Replacements in an antibody Fv designed against a RelE/ParE family toxin

The target is a bacterial type II toxin-antitoxin system toxin of the RelE/ParE family.

Target sequence: MRYEVVITRSAERELKSLSVAVAQRIGDRLRALANGQHPGQARRLKGSANFRLRVGDYRVIYTVEDQSRRVTILAIGHRRDVYKDR

Starting Fv, with heavy chain (HC) and light chain (LC) each numbered sequentially: VH: EVQLVQSGAELKKPGESLKISCKASGYDLKHHKMVWVRQMPGEGLEWMGSINFGDGDTRYSLSFEGRVTFSVDKSTTTAYLQWSSLKVSDSAIYYCARLNILKVVKNPFDPWGQGTLVTVSS VL: DIVMTQSPSSLSASVGDRVTITCRASQSIYYELNWYQQKPGKAPKVLIYAADGLQSGIPSRFSGSGSGSHFTLTISSLQPEDFATYYCQESYGNTPATFGQGTKVEIK

Predicted complex (target, then binder):
């Protein structure tokens, strides 16, 4: 069964601010999550229920709720900046 | 409201060049592709390729690579489909359609232009 | 390339009938399949996205199902305006977007 992917308003703004090429690459990886494909490059963040996905120099922070089949995209940004609010 | 308005029907002879247009209105183009679809008389839909409005990146299906050229004009929000030398076998209806590259789940071709009839005959 | 095969190529049905159209992909495309309706002289219109998502403004008598390589479009109670040609379309990954050959639904 496919997953619902919910992108927070702030993550959507971050995605829209990226170059077209980077935004498209991130979008492709998010579609894989919607297909239930949890990528091997994803890793659980220390002390958190959150996951991190690497896309070049960018990081996507998300949660997965398997029972409700929902993925929530919390943040998207450059690796130096994406963890500041954690 | 999002609309794609295509240029009018064309009657051409083999060997002539042609450029048809698809004008987009009602949305921000940066994160969108324009796709082109051919429908030969009495036949199904055939994806020709796409062009990204944001950076001009193109993709062609193998059947059309080298046969057609896509381009965009950001100032007029218009995409173009162009032949340098038409053949009779190019007679068809040509559609443009929009693809949003940021949509994750809901990502069909939507909307479509009304189609441009191209007739190539001796 | 991914090959999309629809069946049947055409069918005749009466108003009120339940109509089922199938689409098969030559490889797994997960849930990345769309359904379109096209009436003569008109551009195609989106019905279903992502195998089972109903497009805004489309009547609930249309439904999609399936995953992987086998997909179904169902019209639960055919209406006069539903006589048209229906296409499935894969949108998998970075590959070209391939359409099925179409299924024409005609009045019996």

All structures and binding outcomes here come from computation, and none has been measured in an experiment.

Mutant 1. LC Y30A and LC E32F alter CDR-L1, where Tyr30 packs against target Asn35 and Gln37 and hydrogen-bonds to the latter, and Glu32 hydrogen-bonds to Asn35. Against the starting design, which serves as the baseline, the predicted effect is strongly negative. The model cannot place this mutant on the target with confidence. Losing both a ring and hydrogen-bonding groups beside the target's amides is a plausible cause, but the replacements cannot be judged separately.

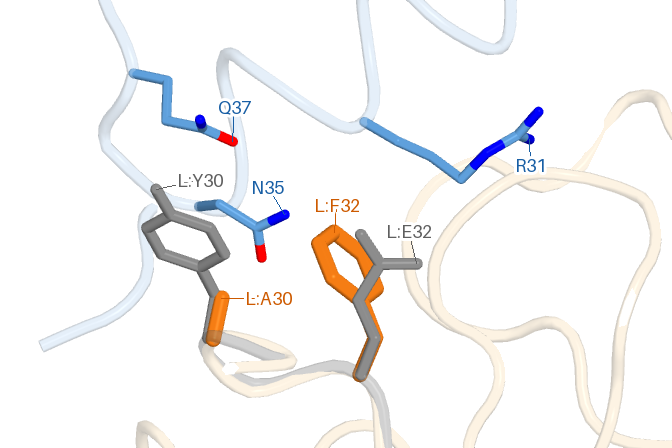
LC Y30A and E32F, overlaid on the earlier design's pose near target Arg31, Asn35 and Gln37, with old side chains gray, new ones orange and target residues blue. The close-ups each come from a single predicted structure, whose polar contacts are dashed; the description keeps to bonds found in a majority of the models.

Mutant 2. HC K30R in CDR-H1 is paired with HC G54Y in CDR-H2. Lys30 rests against target Val20, which Gly54 only grazes. The pair has a large negative predicted effect and is dropped. No reliable binding geometry emerges. Both new side chains are bulkier and might crowd Val20, though there are no contacts to confirm this.

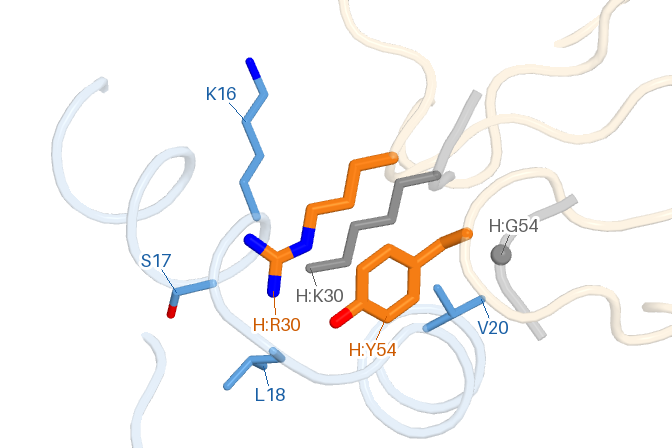
HC K30R and G54Y with target Lys16, Ser17, Leu18 and Val20.

Mutant 3. HC K30D reverses the charge next to target Val20, while HC I101N changes a CDR-H3 residue that lies against target Gln24. The predicted effect is negative, so the baseline stands. Placement on the target is again uncertain. Each replacement gives up nonpolar surface, which may weaken packing along this helix.

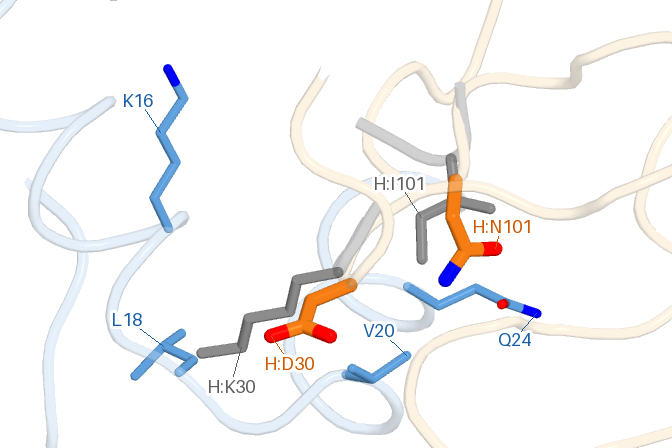
HC K30D and I101N, superimposed on the earlier design's pose, with target Lys16, Leu18, Val20 and Gln24.

Mutant 4. The replacements are HC N52M in CDR-H2 and HC K103N in CDR-H3. Asn52 makes only glancing contact with target Val20 and Gln24, as Lys103 does with target Arg31. Here the predicted effect is positive, and the mutant becomes the baseline. Met52 packs on Val20, while Asn103 stays at the fringe of Arg31. HC Lys30 trades its Val20 contact for a hydrogen bond to the backbone of target Leu18, and HC His31 gains both that backbone bond and packing on Val20. A flexible, nonpolar methionine suits a valine surface, but removing a positive charge near Arg31 could also help.

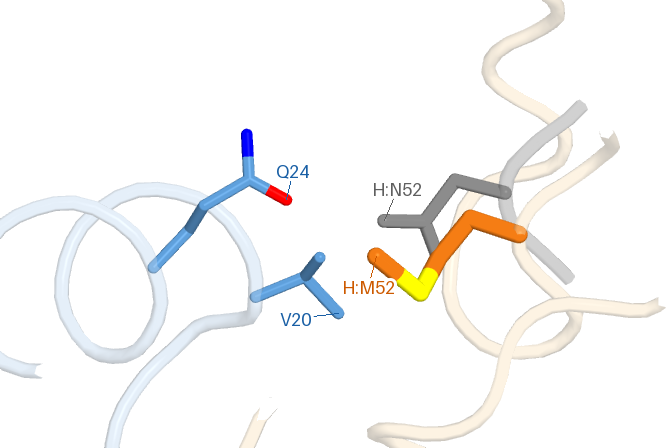
HC N52M beside target Val20 and Gln24.

Mutant 5. HC H31F changes a CDR-H1 histidine that packs on target Lys16 and Val20 and hydrogen-bonds to the Leu18 backbone. Its predicted effect is positive, and Phe31 joins the baseline. The phenyl ring keeps the packing and extends it to target Ala23, and HC Lys30 returns to Val20. The histidine's hydrogen bond is gone, as is one from LC Tyr31 to the backbone of target Arg2. This lone replacement suggests that covering the nonpolar patch is worth more than a polar bond from this position.

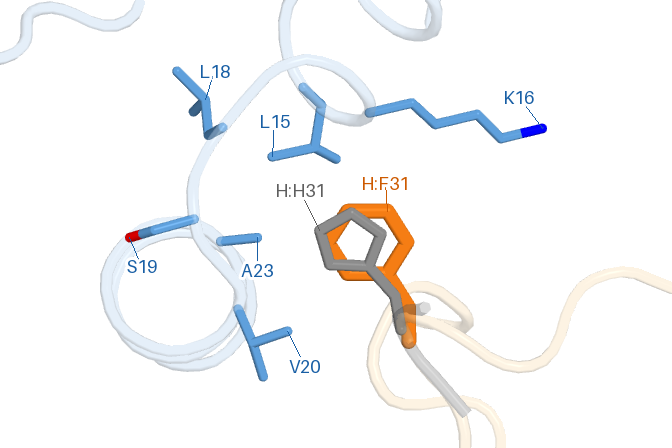
HC H31F among target Leu15, Lys16, Leu18, Ser19, Val20 and Ala23.

Mutant 6. LC Y31S in CDR-L1 comes with LC G53D in CDR-L2. Tyr31 lies against target Met1, Arg2 and Asn35 and hydrogen-bonds to the Met1 backbone, whereas Gly53 just brushes Arg2. The predicted effect is sharply negative, and neither is kept. Asp53 forms a salt bridge with Arg2 and LC Glu32 gains packing on Asn35, but Ser31 hardly reaches Arg2 or Asn35 and loses Met1 altogether. The new charge pair apparently cannot make up for the missing ring.

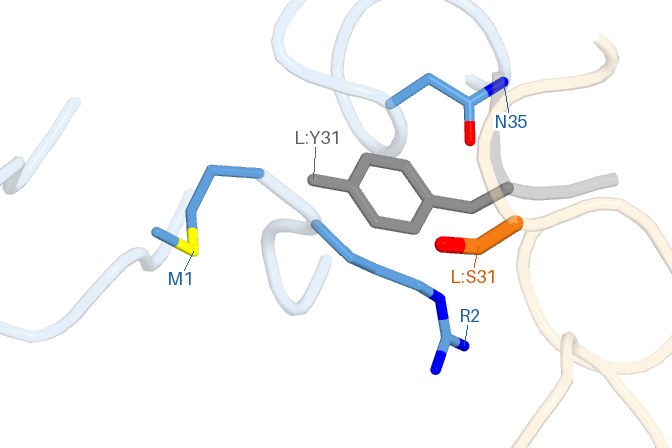
LC Y31S with target Met1, Arg2 and Asn35.

Mutant 7. LC A50E replaces a CDR-L2 alanine packed against target Arg2, and LC N94Y replaces a CDR-L3 asparagine hydrogen-bonded to target Asp28. Together they give a strongly negative predicted effect, leaving the baseline unchanged. Residue 50 makes a backbone hydrogen bond with Arg2 but no salt bridge. Tyr94 packs on target Gln24 and Asp28 and hydrogen-bonds to Gln24. Meanwhile LC Tyr31 loses its hold on Met1, so the larger side chains may be displacing the light chain from the target's N-terminus.

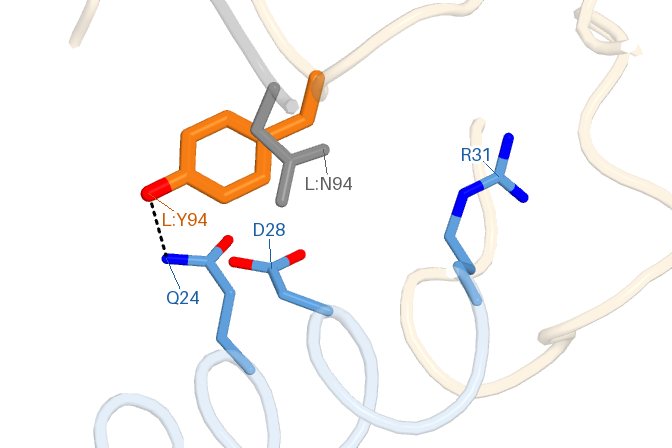
LC N94Y near target Gln24, Asp28 and Arg31.

Mutant 8. HC K30L and LC Y30L put leucine into the first CDR of each chain. Lys30 bonds to the target Leu18 backbone and touches Val20, while Tyr30 packs on target Asn35 and Gln37 and hydrogen-bonds to Gln37. The predicted effect is negative by a wide margin, and the baseline holds. The leucines preserve the packing but lose the hydrogen bonds. Gains elsewhere, including HC Val104 on target Gly27 and a backbone bond from LC Ser91 to target Arg31, do not compensate. A polar tip probably matters at one or both positions.

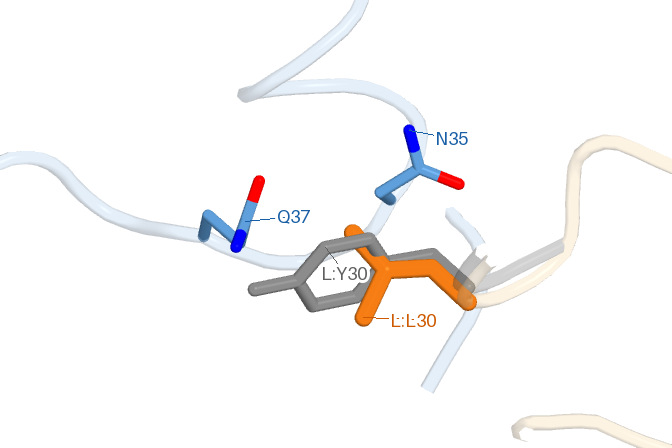
LC Y30L against target Asn35 and Gln37.

Mutant 9. LC E32T alters the glutamate that, in the current baseline, forms a salt bridge with target Arg31 and a hydrogen bond with Asn35. A negative predicted effect follows, so Glu32 stays. Thr32 only packs on Asn35. HC Ile101 and Asn107 pick up contacts with Arg31, but LC Tyr30 loses Asn35 and its bond to Gln37, and LC Tyr31 loses its bond to Met1. Glutamate's reach and charge seem to help seat all of CDR-L1.

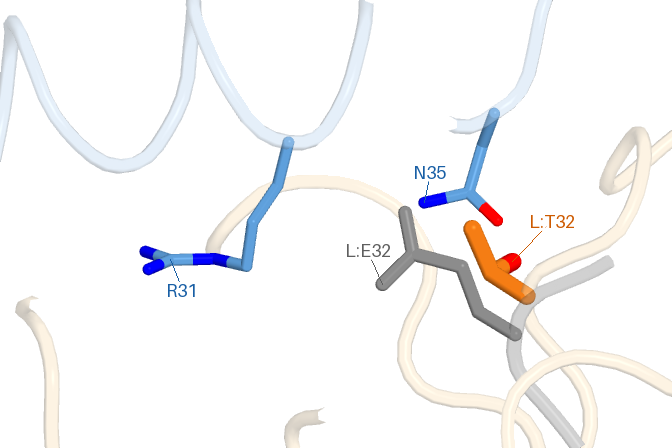
LC E32T with target Arg31 and Asn35.

Mutant 10. HC R59S replaces a CDR-H2 arginine that has no persistent contact with the target. The predicted effect is neutral, and the baseline keeps arginine. Ser59 makes no lasting contact either, which likely explains why size and charge matter so little here.

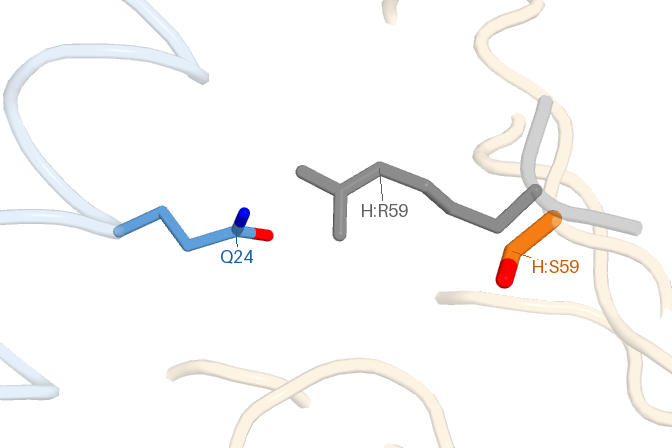
HC R59S, shown with target Gln24.

Mutant 11. HC L102Y is combined with LC Y30R. Leu102, in CDR-H3, sits against target Leu15 and Lys16, and Tyr30 engages target Asn35 and Gln37. The combination has a strongly negative predicted effect and is discarded. The modelled complex is too uncertain to assign contacts. Tyrosine may fit poorly in the leucine's place, or arginine may be a poor substitute for the flat ring.

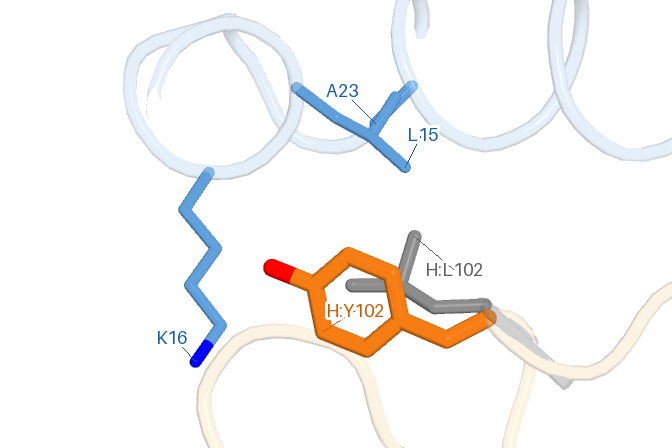
HC L102Y near target Leu15, Lys16 and Ala23.

Mutant 12. HC D55L changes a CDR-H2 residue that packs on target Val20, and HC V105R changes a CDR-H3 residue that packs on target Val5. The predicted effect is large and negative, so neither is carried forward. Leu55 retains the Val20 contact. Arg105 leaves Val5 and presses against target Arg2, bringing like charges together, while LC Tyr31 loses Met1 and LC Ala50 loses Arg2. Repulsion and crowding at the target's N-terminus are the likeliest explanation, although Leu55 may contribute.

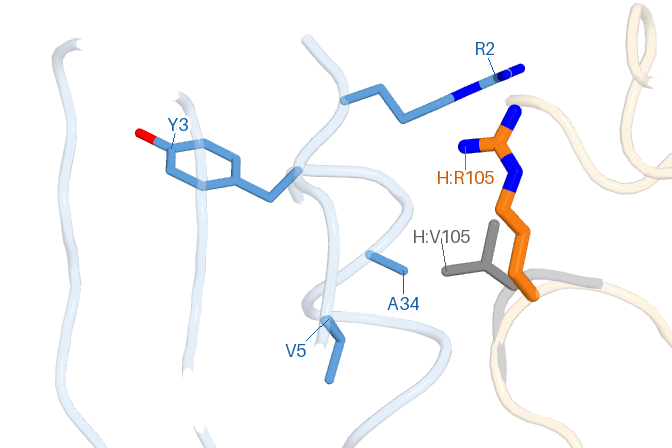
HC V105R with target Arg2, Tyr3, Val5 and Ala34.

Mutant 13. HC K30R and LC Y31S now appear together. Lys30 contacts target Leu18 and Val20, and Tyr31 contacts target Met1, Arg2 and Asn35. Relative to the baseline, the predicted effect is strongly negative, and both are rejected. Arg30 keeps the lysine's contacts and adds a hydrogen bond to the target Lys16 backbone, while Ser31 again barely reaches the target. As in mutant 6, the contacts point to the lost tyrosine, though K30R also features in the poorly placed mutant 2.

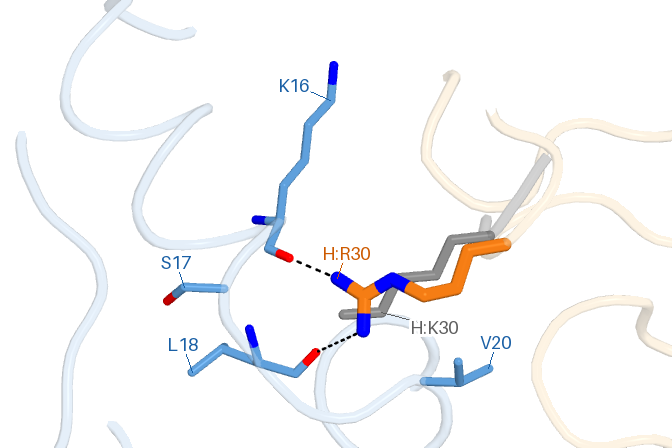
HC K30R alongside target Lys16, Ser17, Leu18 and Val20.

Mutant 14. HC F31H restores histidine where phenylalanine covers target Lys16, Val20 and Ala23, and LC N94S shortens the asparagine bonded to target Asp28. The predicted effect is negative, and the baseline is retained. His31 recovers its bond to the Leu18 backbone but gives up Ala23, and HC Lys30 slips off Val20. Ser94 loses the Asp28 bond and only skims target Gln24 and Arg31. This agrees with mutant 5 in favoring phenylalanine, although serine may add a cost of its own.

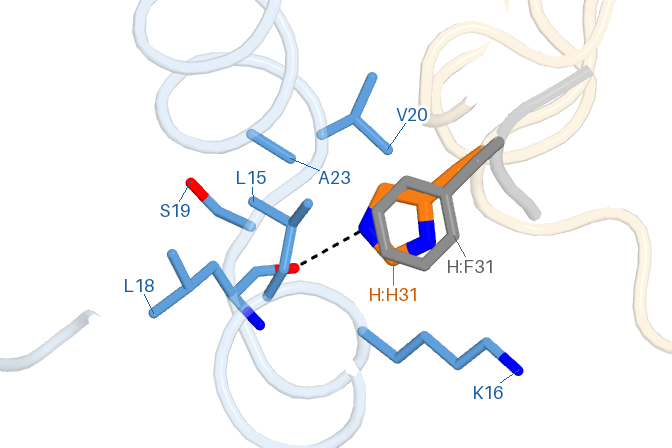
HC F31H with target Leu15, Lys16, Leu18, Ser19, Val20 and Ala23.

Mutant 15. HC V105N replaces the valine resting on target Val5, and LC D52S replaces a CDR-L2 aspartate salt-bridged to target Arg2. For this pair the predicted effect is positive, and both enter the baseline. Asn105 still packs on Val5, hydrogen-bonds to its backbone and makes a backbone hydrogen bond with Arg2. Ser52 has no sustained target contact. HC Val104 gains packing on target Gly27, and LC Glu32 on Asn35. A small neutral amide plausibly suits the exposed backbone of this strand better than valine or arginine, but its share of the gain is not isolated.

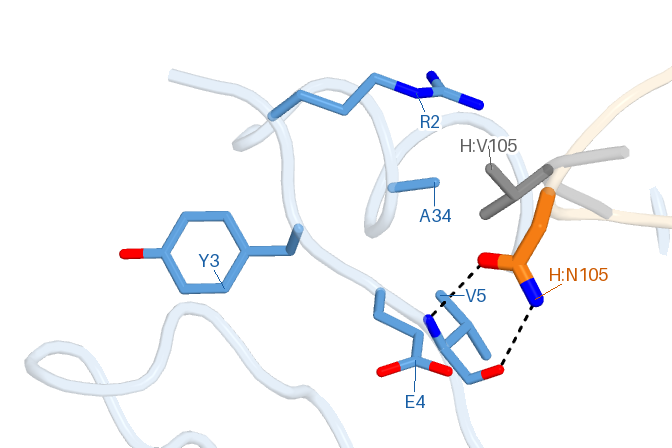
HC V105N beside target Arg2, Tyr3, Glu4, Val5 and Ala34.

Mutant 15 is the best design overall, carrying HC H31F, N52M, K103N and V105N together with LC D52S. Its modelled interface is confident, and the cumulative predicted effect relative to the start is strongly positive.

Final sequences: VH: EVQLVQSGAELKKPGESLKISCKASGYDLKFHKMVWVRQMPGEGLEWMGSIMFGDGDTRYSLSFEGRVTFSVDKSTTTAYLQWSSLKVSDSAIYYCARLNILNVNKNPFDPWGQGTLVTVSS VL: DIVMTQSPSSLSASVGDRVTITCRASQSIYYELNWYQQKPGKAPKVLIYAASGLQSGIPSRFSGSGSGSHFTLTISSLQPEDFATYYCQESYGNTPATFGQGTKVEIK

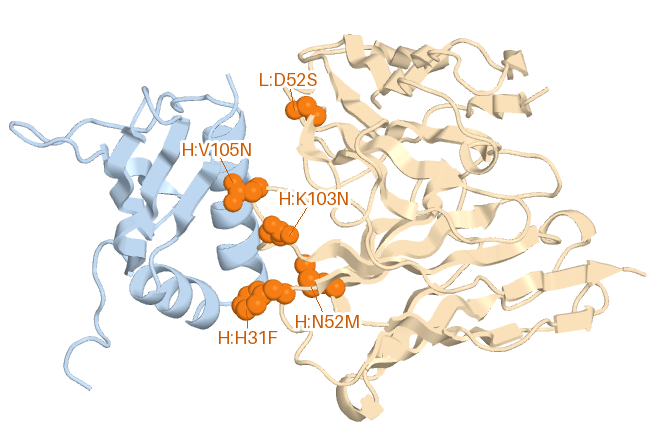
The final complex, with the target pale blue, the binder pale orange and side chains that differ from the start as orange spheres.

The predictions favor nonpolar cover of the target's helical surface. HC Phe31 spans Lys16, Val20 and Ala23, with HC Met52 also on Val20. In CDR-H3, Ile101 meets target Gln24, Leu102 meets Leu15, Lys16 and Ala23, and Val104, which is never varied, meets Val5, Gly27, Leu30 and Arg31.

Around this core, the favored side chains combine packing with hydrogen bonding: HC Lys30 at the target Leu18 backbone, HC Asn105 at the Val5 strand, LC Tyr31 at Met1 and Arg2, and LC Glu32 at Asn35. LC Tyr30 supplies a ring against target Asn35 and Gln37, and HC Lys33 and LC Asn94 hydrogen-bond to target Gln24 in the final model.

The predictions argue against shortening LC Glu32 and, on evidence from paired replacements, against removing the CDR-L1 tyrosines, replacing HC Lys30 or placing a positive charge next to target Arg2. A salt bridge from LC position 52 to Arg2 appears dispensable, and HC position 59 tolerates serine.